A nanobody against a multicopper oxidase domain protein

The starting design was a 117-residue nanobody that lay across several strands and adjoining loops of a multicopper oxidase domain-containing protein from Hyphomicrobiales. All structures and effects on binding described here were computed, and none was measured in a laboratory.

Target sequence: MRSGGGAIAKISDQGEMQPALDLALEARLKSLTIFPEIAVSRTEMVMLTGGGADYQWGLNGKSSMHDVLFTVREGERYEVMFHNMTGMAHPMHLHGHYFKVVGIGGRRLDGAVRDTILVPVNEMVTIQFDANNPGTWAFHCHHIYHMNSGMMGAIAYASAA

Starting nanobody: EVQLVESGGGLVQTGGSLRLSCTASGSTFGGNAAGWYRQVPGTQYELVAGIARGDATSYEDSVKGRFTISRDNAKNTLYLQMNSLKPEDTGMYYCAGRLAGQDGSSWGQGTQVTVSS

Predicted starting complex, target first:
Amino acid sequence: MRSGGGAIAKISDQGEMQPALDLALEARLKSLTIFPEIAVSRTEMVMLTGGGADYQWGLNGKSSMHDVLFTVREGERYEVMFHNMTGMAHPMHLHGHYFKVVGIGGRRLDGAVRDTILVPVNEMVTIQFDANNPGTWAFHCHHIYHMNSGMMGAIAYASAA
Amino acid sequence: EVQLVESGGGLVQTGGSLRLSCTASGSTFGGNAAGWYRQVPGTQYELVAGIARGDATSYEDSVKGRFTISRDNAKNTLYLQMNSLKPEDTGMYYCAGRLAGQDGSSWGQGTQVTVSS
């Protein structure tokens, strides 16, 4: 059923076949196949931290590109939950990968594929991405002063086992 | 002035339960984002459970179904109920959150949880 597809979203009850409806359905089906629903290997959580009087920002209390936020294995699907524990919104940017927004707050959704997402004050935003590009990649706030003051970390790929 | 103070940690056997509390003073949690972290010294902090505006909750995969985050605004307290504890849950547990009127995040000093086999 269509409970998982946001566009499909909203889920036409029309049972009858019509040429125009078939074309609209095909467009929606293509959109879904760009980022298919598959099992998530791990859920990682990232708290946006800092701000305060010393203007020091961080991810999970860490503030360096040398800090690995989490490690991934090639071929797996990952979910990342951002929590914003700061007094301002942050546009979070992932290098080397695209991701789909799959949740805001506690609500699941079938969001757009992108490489940057705004995380509002006190909010939780959930994304999914495929580990399909081995390397070490930055994940950071796109606001350059926040990035340079610590809102940055790395995603690393594990060695092949 | 503004403080978060954790309590409720301790030594417990595998399969046991603990309830952690984090009380704010000098300010309030309100509906602001807050969470519980854990750390074995020398390692990165791991966010265990979070609570956001509207009481939306999230949990790290290894604790889903076993841990429950909640808060009681009348008591200005954040809780972590930990059931079915395992040795890998051992660590220092920290409360963190954005308190009312604060621009940045506040952290507690931590409470130790030790799960024996």
């Amino acid at each position: 059923m269509r409970s998982g597809g946001g566009a499909i979203a909203k889920i036409s009850d029309q049972g009858e076949m019509q040429p125009a409806l078939d074309l609209a359905l095909e467009a929606r089906l293509k959109s879904l196949t760009i980022f298919p629903e598959i099992a998530v290997s791990r859920t990682e959580m990232v708290m946006l931290t800092g701000g305060g009087a010393d203007y020091q920002w961080g991810l999970n209390g860490k503030s360096s590109m040398h800090d690995v936020l989490f490690t991934v294995r090639e071929g797996e699907r990952y979910e990342v939950m951002f929590h914003n524990m700061t007094g301002m919104a942050h546009p979070m940017h992932l290098h080397g990968h695209y991701f789909k927004v799959v949740g805001i707050g506690g609500r699941r959704l079938d969001g757009a594929v992108r490489d940057t997402i705004l995380v509002p004050v006190n909010e939780m935003v959930t994304i999914q991405f495929d580990a399909n590009n081995p390397g070490t990649w930055a994940f950071h706030c796109h606001h350059i002063y926040h990035m340079n003051s610590g809102m940055m970390g790395a995603i690393a790929y594990a060695s092949a086992a | 002035e503004v403080q978060l103070v954790e309590s409720g940690g301790g030594l417990v056997q595998t399969g046991g339960s603990l309830r952690l509390s984090c009380t704010a003073s000098g300010s309030t949690f309100g509906g602001n984002a807050a969470g519980w972290y854990r750390q074995v010294p020398g390692t990165q902090y791991e966010l265990v459970a979070g609570i956001a505006r509207g009481d939306a909750t999230s949990y790290e995969d290894s604790v889903k179904g076993r841990f429950t985050i909640s808060r009681d605004n009348a008591k200005n307290t954040l809780y972590l109920q930990m059931n079915s504890l395992k040795p890998e849950d051992t660590g220092m547990y920290y409360c963190a959150g954005r308190l009312a009127g604060q621009d940045g995040s506040s952290w507690g000093q931590g409470t130790q949880v030790t799960v024996s086999s």

Residues are numbered sequentially along each chain, without an antibody scheme, and belong to the nanobody unless marked as the target's. In CDR1, N32 and A33 met target N122, while R53 of CDR2 formed a salt bridge with target E123. CDR3 covered the target loop from M85 to G87, and framework L47 rested on target M45 and M47. Each mutant was made from, and compared with, the best design so far, called the reference.

The predicted result for R98T + G104T was a loss. R98 had lain along target M85, T86 and G87, whereas G104 only grazed target G50 to G52. The mutant could not be placed reliably. Threonine may be too short to cover the loop as arginine did, although the two swaps were not separated.

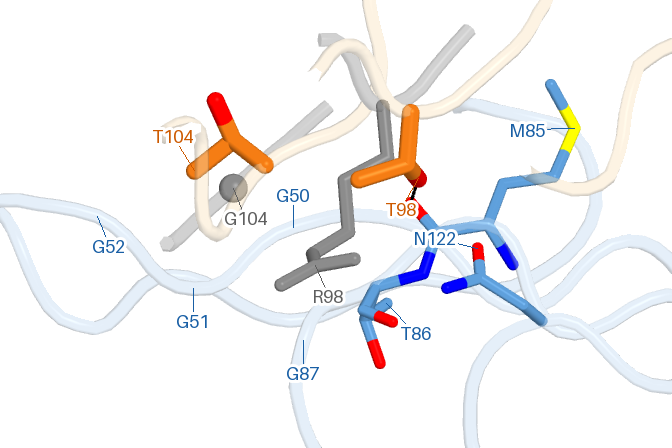
R98T + G104T near target G50 to G52 and M85 to G87, with old side chains gray, new ones orange and target residues blue. Dashes in these pictures mark polar contacts in a single prediction; only those that persist from model to model count as bonds in the text.

The D103N + S105A mutant was predicted to perform worse than the reference, and its position was uncertain. D103 had bonded to target G87 through its backbone, which asparagine could in principle also do. S105 had hydrogen-bonded to the backbone of target G50 and M85, making the loss of its hydroxyl a plausible cause.

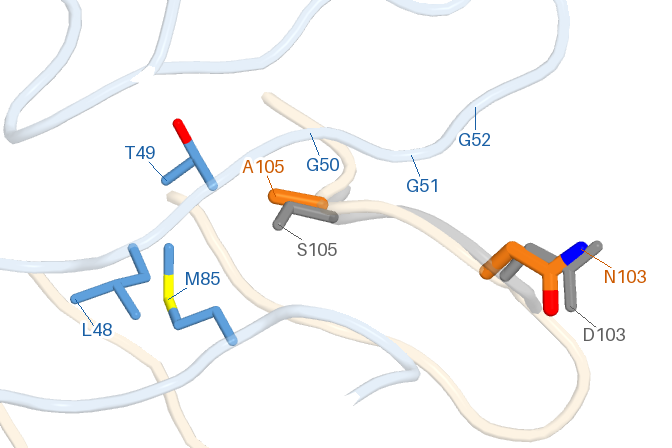
D103N + S105A beside target T49, G50 and M85.

G50Y + G104R destabilized the modelled complex and left no dependable pose. Both glycines had been marginal contacts, nanobody G50 with target H83 and G104 with the target's G50 to G52 loop. Either site may have lacked room for a large side chain.

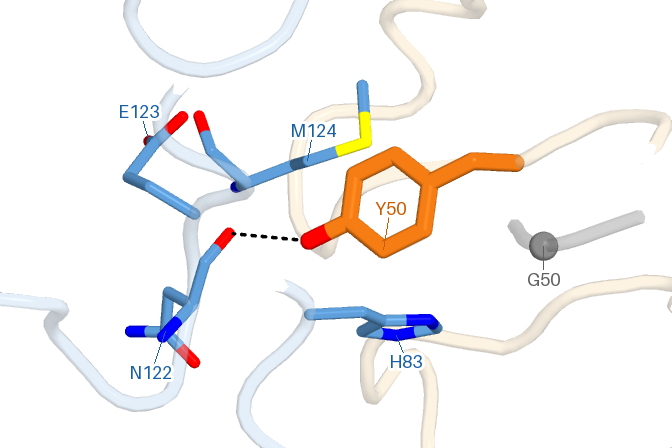
G50Y of the nanobody beside target H83 and N122 to M124.

With A56G + S105A, predicted binding deteriorated. The swaps removed a methyl group that had rested on target G105 and, once more, the hydroxyl at position 105 of the nanobody. No clear arrangement emerged, and either deletion could have been responsible.

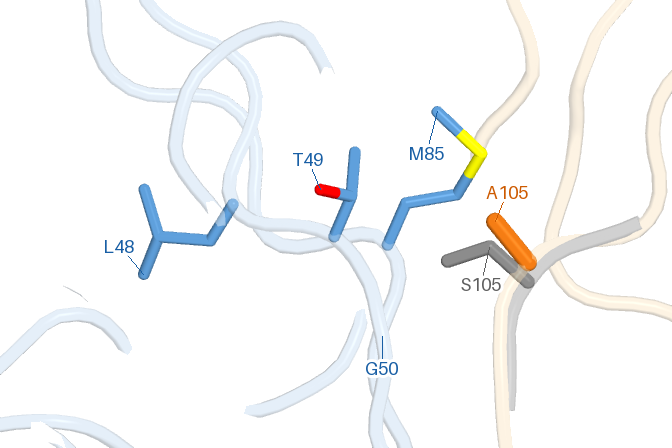
S105A near target G50 and M85, with the mutant laid onto the reference pose.

After S58K + G104T, the nanobody was expected to bind about as before, and the reference was kept. The pose, however, changed. S58 had touched target M45 and M81 and hydrogen-bonded to target H83, whereas K58 lay against target H83 and M85 and bonded to target N122. T104 found hydrogen bonds to target R42 and E44. These new contacts may have offset those given up.

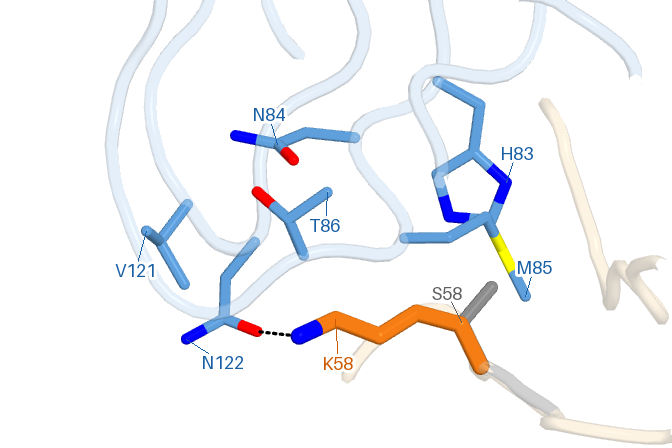
S58K near target H83, M85 and N122, with the old nanobody laid onto the new pose.

Predicted binding after A52Y was reduced. Alanine had only brushed target N122, E123 and M124, and the tyrosine mutant had no well-defined placement. A light contact need not mean that there is space to fill, and the ring was probably too large for this site.

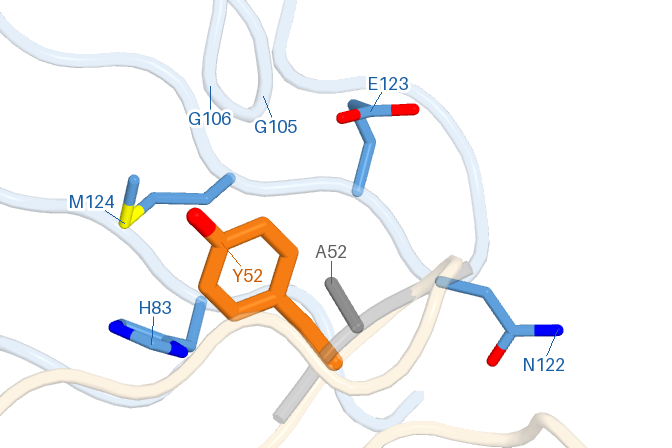
A52Y beside target H83 and N122 to M124.

The computed verdict on S58F + S105A was a loss, with no trustworthy pose. Phenylalanine might suit target M45 and M81, but it cannot reproduce the serine's hydrogen bond to target H83. S105A had now appeared in three losing pairs, which cast suspicion on it without isolating its effect.

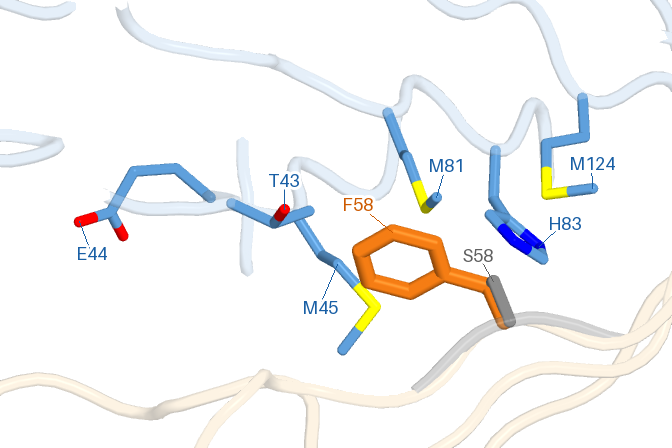
S58F near target M45, M81 and H83, with the mutant laid onto the reference pose.

The R98P mutant fared worse than the reference in the prediction and could not be positioned with confidence. Proline removed the long side chain that had covered target M85 to G87, and it also restricts the backbone. Either effect could explain why this swap was costly on its own.

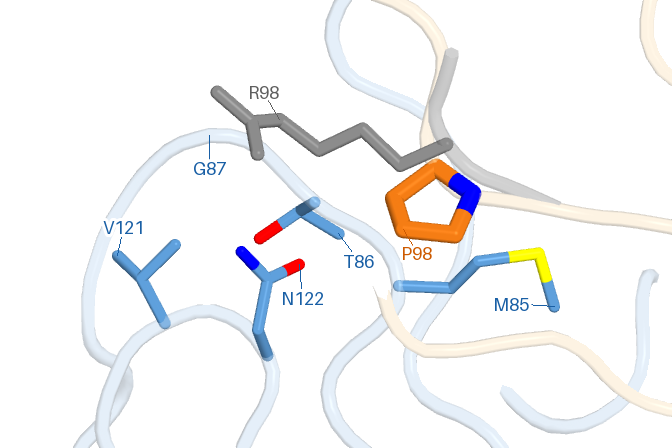
R98P near target M85, T86 and G87, with the mutant laid onto the reference pose.

A33T greatly stabilized the modelled complex, and this mutant became the reference. Alanine had touched target M85 and N122. Threonine kept the contact with target M85 and the backbone hydrogen bond to target N122, reached target M47 and N84, and bonded to the backbone of the latter. R98 also gained a hydrogen bond to the backbone of target T86. Threonine offers a methyl and a hydroxyl in little space, which probably suited a site where methionines adjoin exposed backbone.

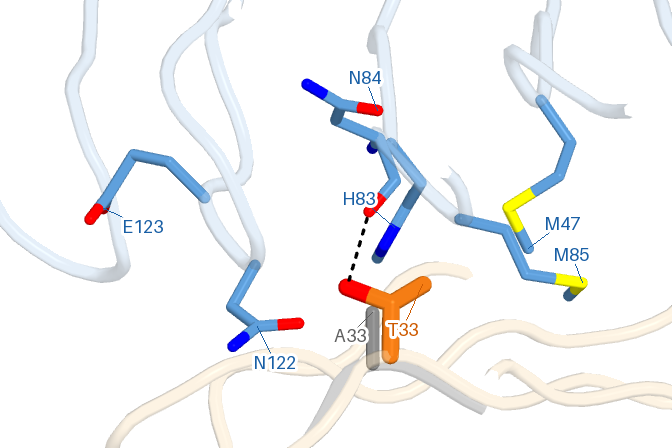
A33T among target M47, N84, M85 and N122.

With T57S + G97S, predicted binding improved, and both swaps were carried forward. Before and after, position 57 only skimmed target M124 and position 97 only skimmed target M85. The contacts did not explain the gain.

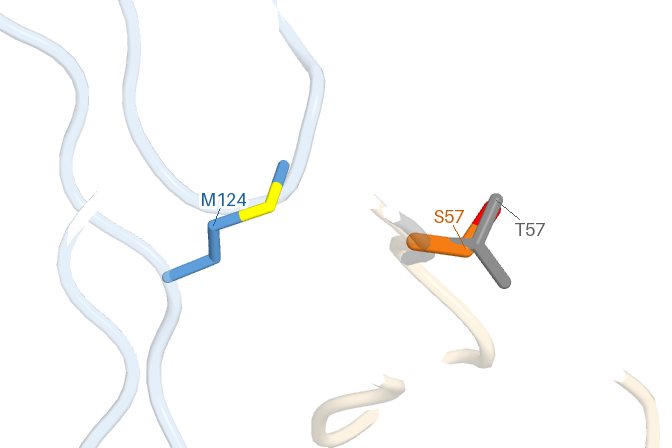
T57S beside target M124.

After I51V + S97D, the nanobody was expected to bind far more loosely, and no reliable pose was found. I51 had made only slight contact with target H83, as had S97 with target M85. A charge beside methionine may have been unfavorable, or the shorter valine may have given CDR2 less support.

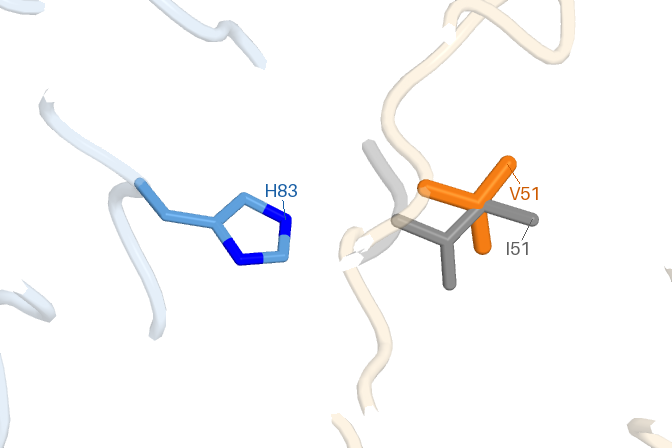
I51V beside target H83.

Predicted binding after G35P + I51V was sharply reduced, again without a settled placement. G35 had been at the fringe of target M47 and M85, and I51 at the fringe of target H83. With so little direct contact at stake, distortion of the nanobody by proline was one possibility, but valine could also have contributed.

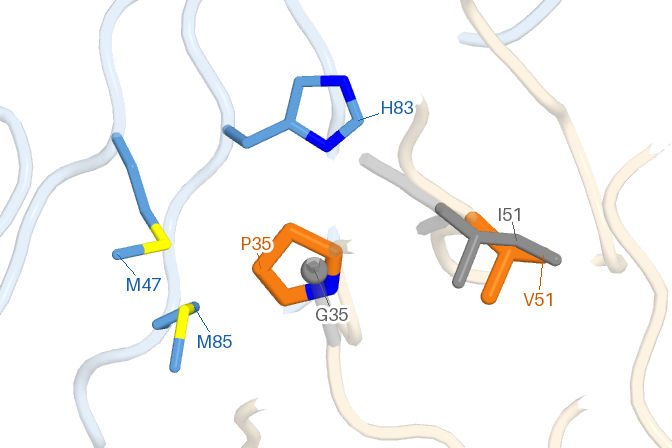
G35P + I51V near target M47, H83 and M85.

The prediction for I51V + A52M was a large loss. In the reference, A52 now sat against target E123 and M124. Methionine lay against target H83 and M124 instead, and V51 made no steady contact. Y37 gained contact with target M47 and S105 a bond to target M85, but R53 lost its backbone bond to target N122 and S58 left target M45. The larger residue may have displaced CDR2, although I51V, common to three large losses, was also suspect.

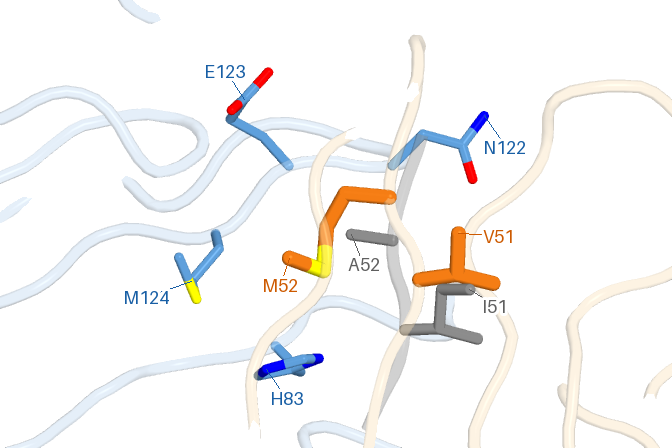
I51V + A52M beside target H83 and N122 to M124.

The N32Y + S97F mutant was computed to perform far worse than the reference. Y32 still touched target N122 but bonded to it through the backbone, in place of asparagine's hydrogen bond. F97, despite its size, scarcely met target M85. R98 lost its contact with that methionine and D61 its packing against target T43. New contacts from T33 to target H83 and from S105 to target G50 apparently did not compensate.

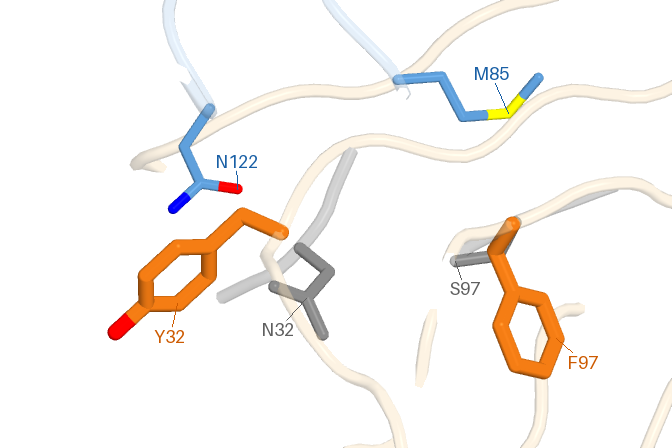
N32Y + S97F beside target M85 and N122.

A52S + Y59E stabilized the modelled complex, and both swaps entered the reference. S52 kept alanine's contacts with target E123 and M124 and added a hydrogen bond to target H83, which T33 now touched as well. Y59 had grazed target T43, M45 and M81, while E59 grazed only target M45. The small hydroxyl offered the most visible explanation, although neither swap was tested alone.

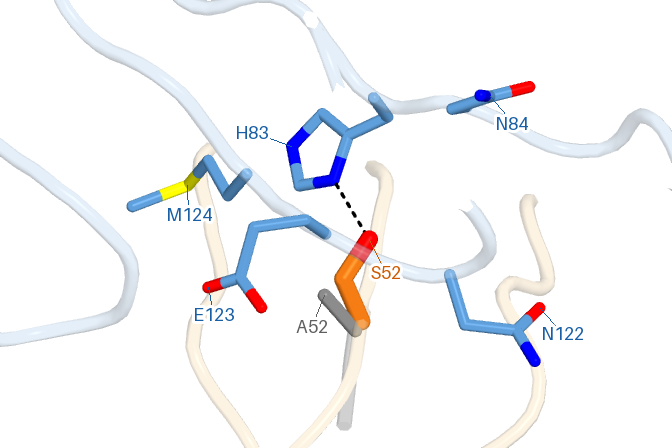
A52S beside target H83, E123 and M124.

With S52Y + S57G, predicted binding deteriorated greatly. Tyrosine gave up the bond to target H83, spread over target G105 and N122 to M124, and hydrogen-bonded to target N122 and E123. G57 lost serine's faint contacts with target H83 and M124. Q44 gained a bond to target D67 and R53 a different one to target N122, but the backbones of T33 and R53 both lost their bonds to that asparagine, and A56 left target G105. As with A52Y, bulk seemed unwelcome, perhaps because the ring made its contacts at the expense of its neighbors' bonds.

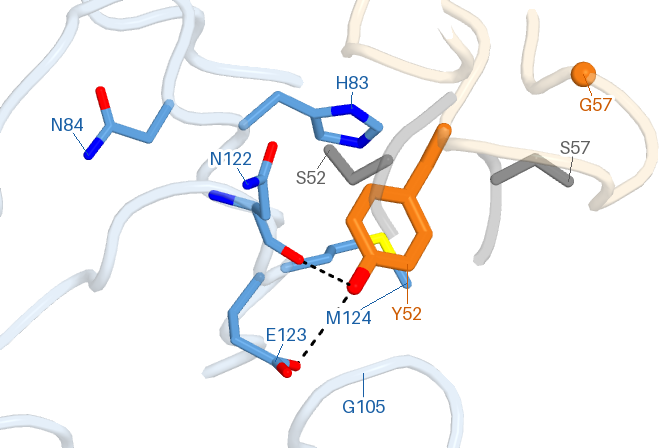
S52Y + S57G near target H83, G105 and N122 to M124.

The best design carried A33T + A52S + T57S + Y59E + G97S. It was predicted to bind far better than the starting nanobody, with a confidently modelled interface.

Final nanobody: EVQLVESGGGLVQTGGSLRLSCTASGSTFGGNTAGWYRQVPGTQYELVAGISRGDASSEEDSVKGRFTISRDNAKNTLYLQMNSLKPEDTGMYYCASRLAGQDGSSWGQGTQVTVSS

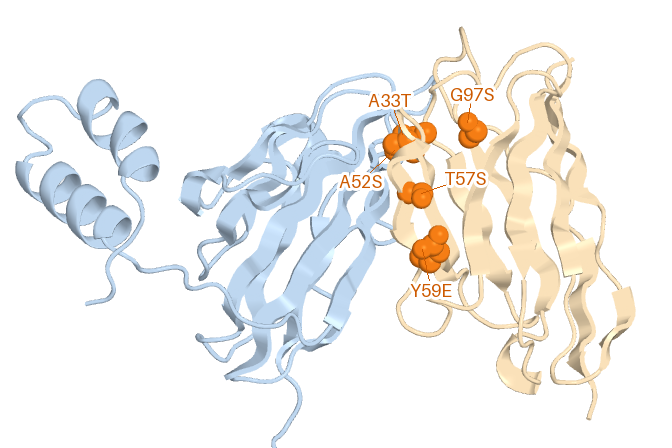
The whole final complex, with the target pale blue, the nanobody pale orange and side chains that differ from the start as orange spheres.

Against this target, the predictions favored compact side chains that added hydrogen bonds while preserving the backbone bonds to target N122. The clearest case was threonine at 33, set against target M47 and H83 to M85. Serines at 52 and 58 bonded to target H83, N32 and R53 engaged target N122, and R53 supplied a positive charge for target E123. Nonpolar L47, A56 and A96 met the target's methionines, the long R98 covered target M85 to G87, and polar framework residues Q44, D61 and K64 bonded to target K62 or T43.

The predictions disfavored bulk at 52 and proline at 98. On the weaker evidence of paired swaps, they also argued for keeping N32, I51 and S105, leaving the glycines at 35 and 50, and avoiding an acidic or aromatic residue at 97.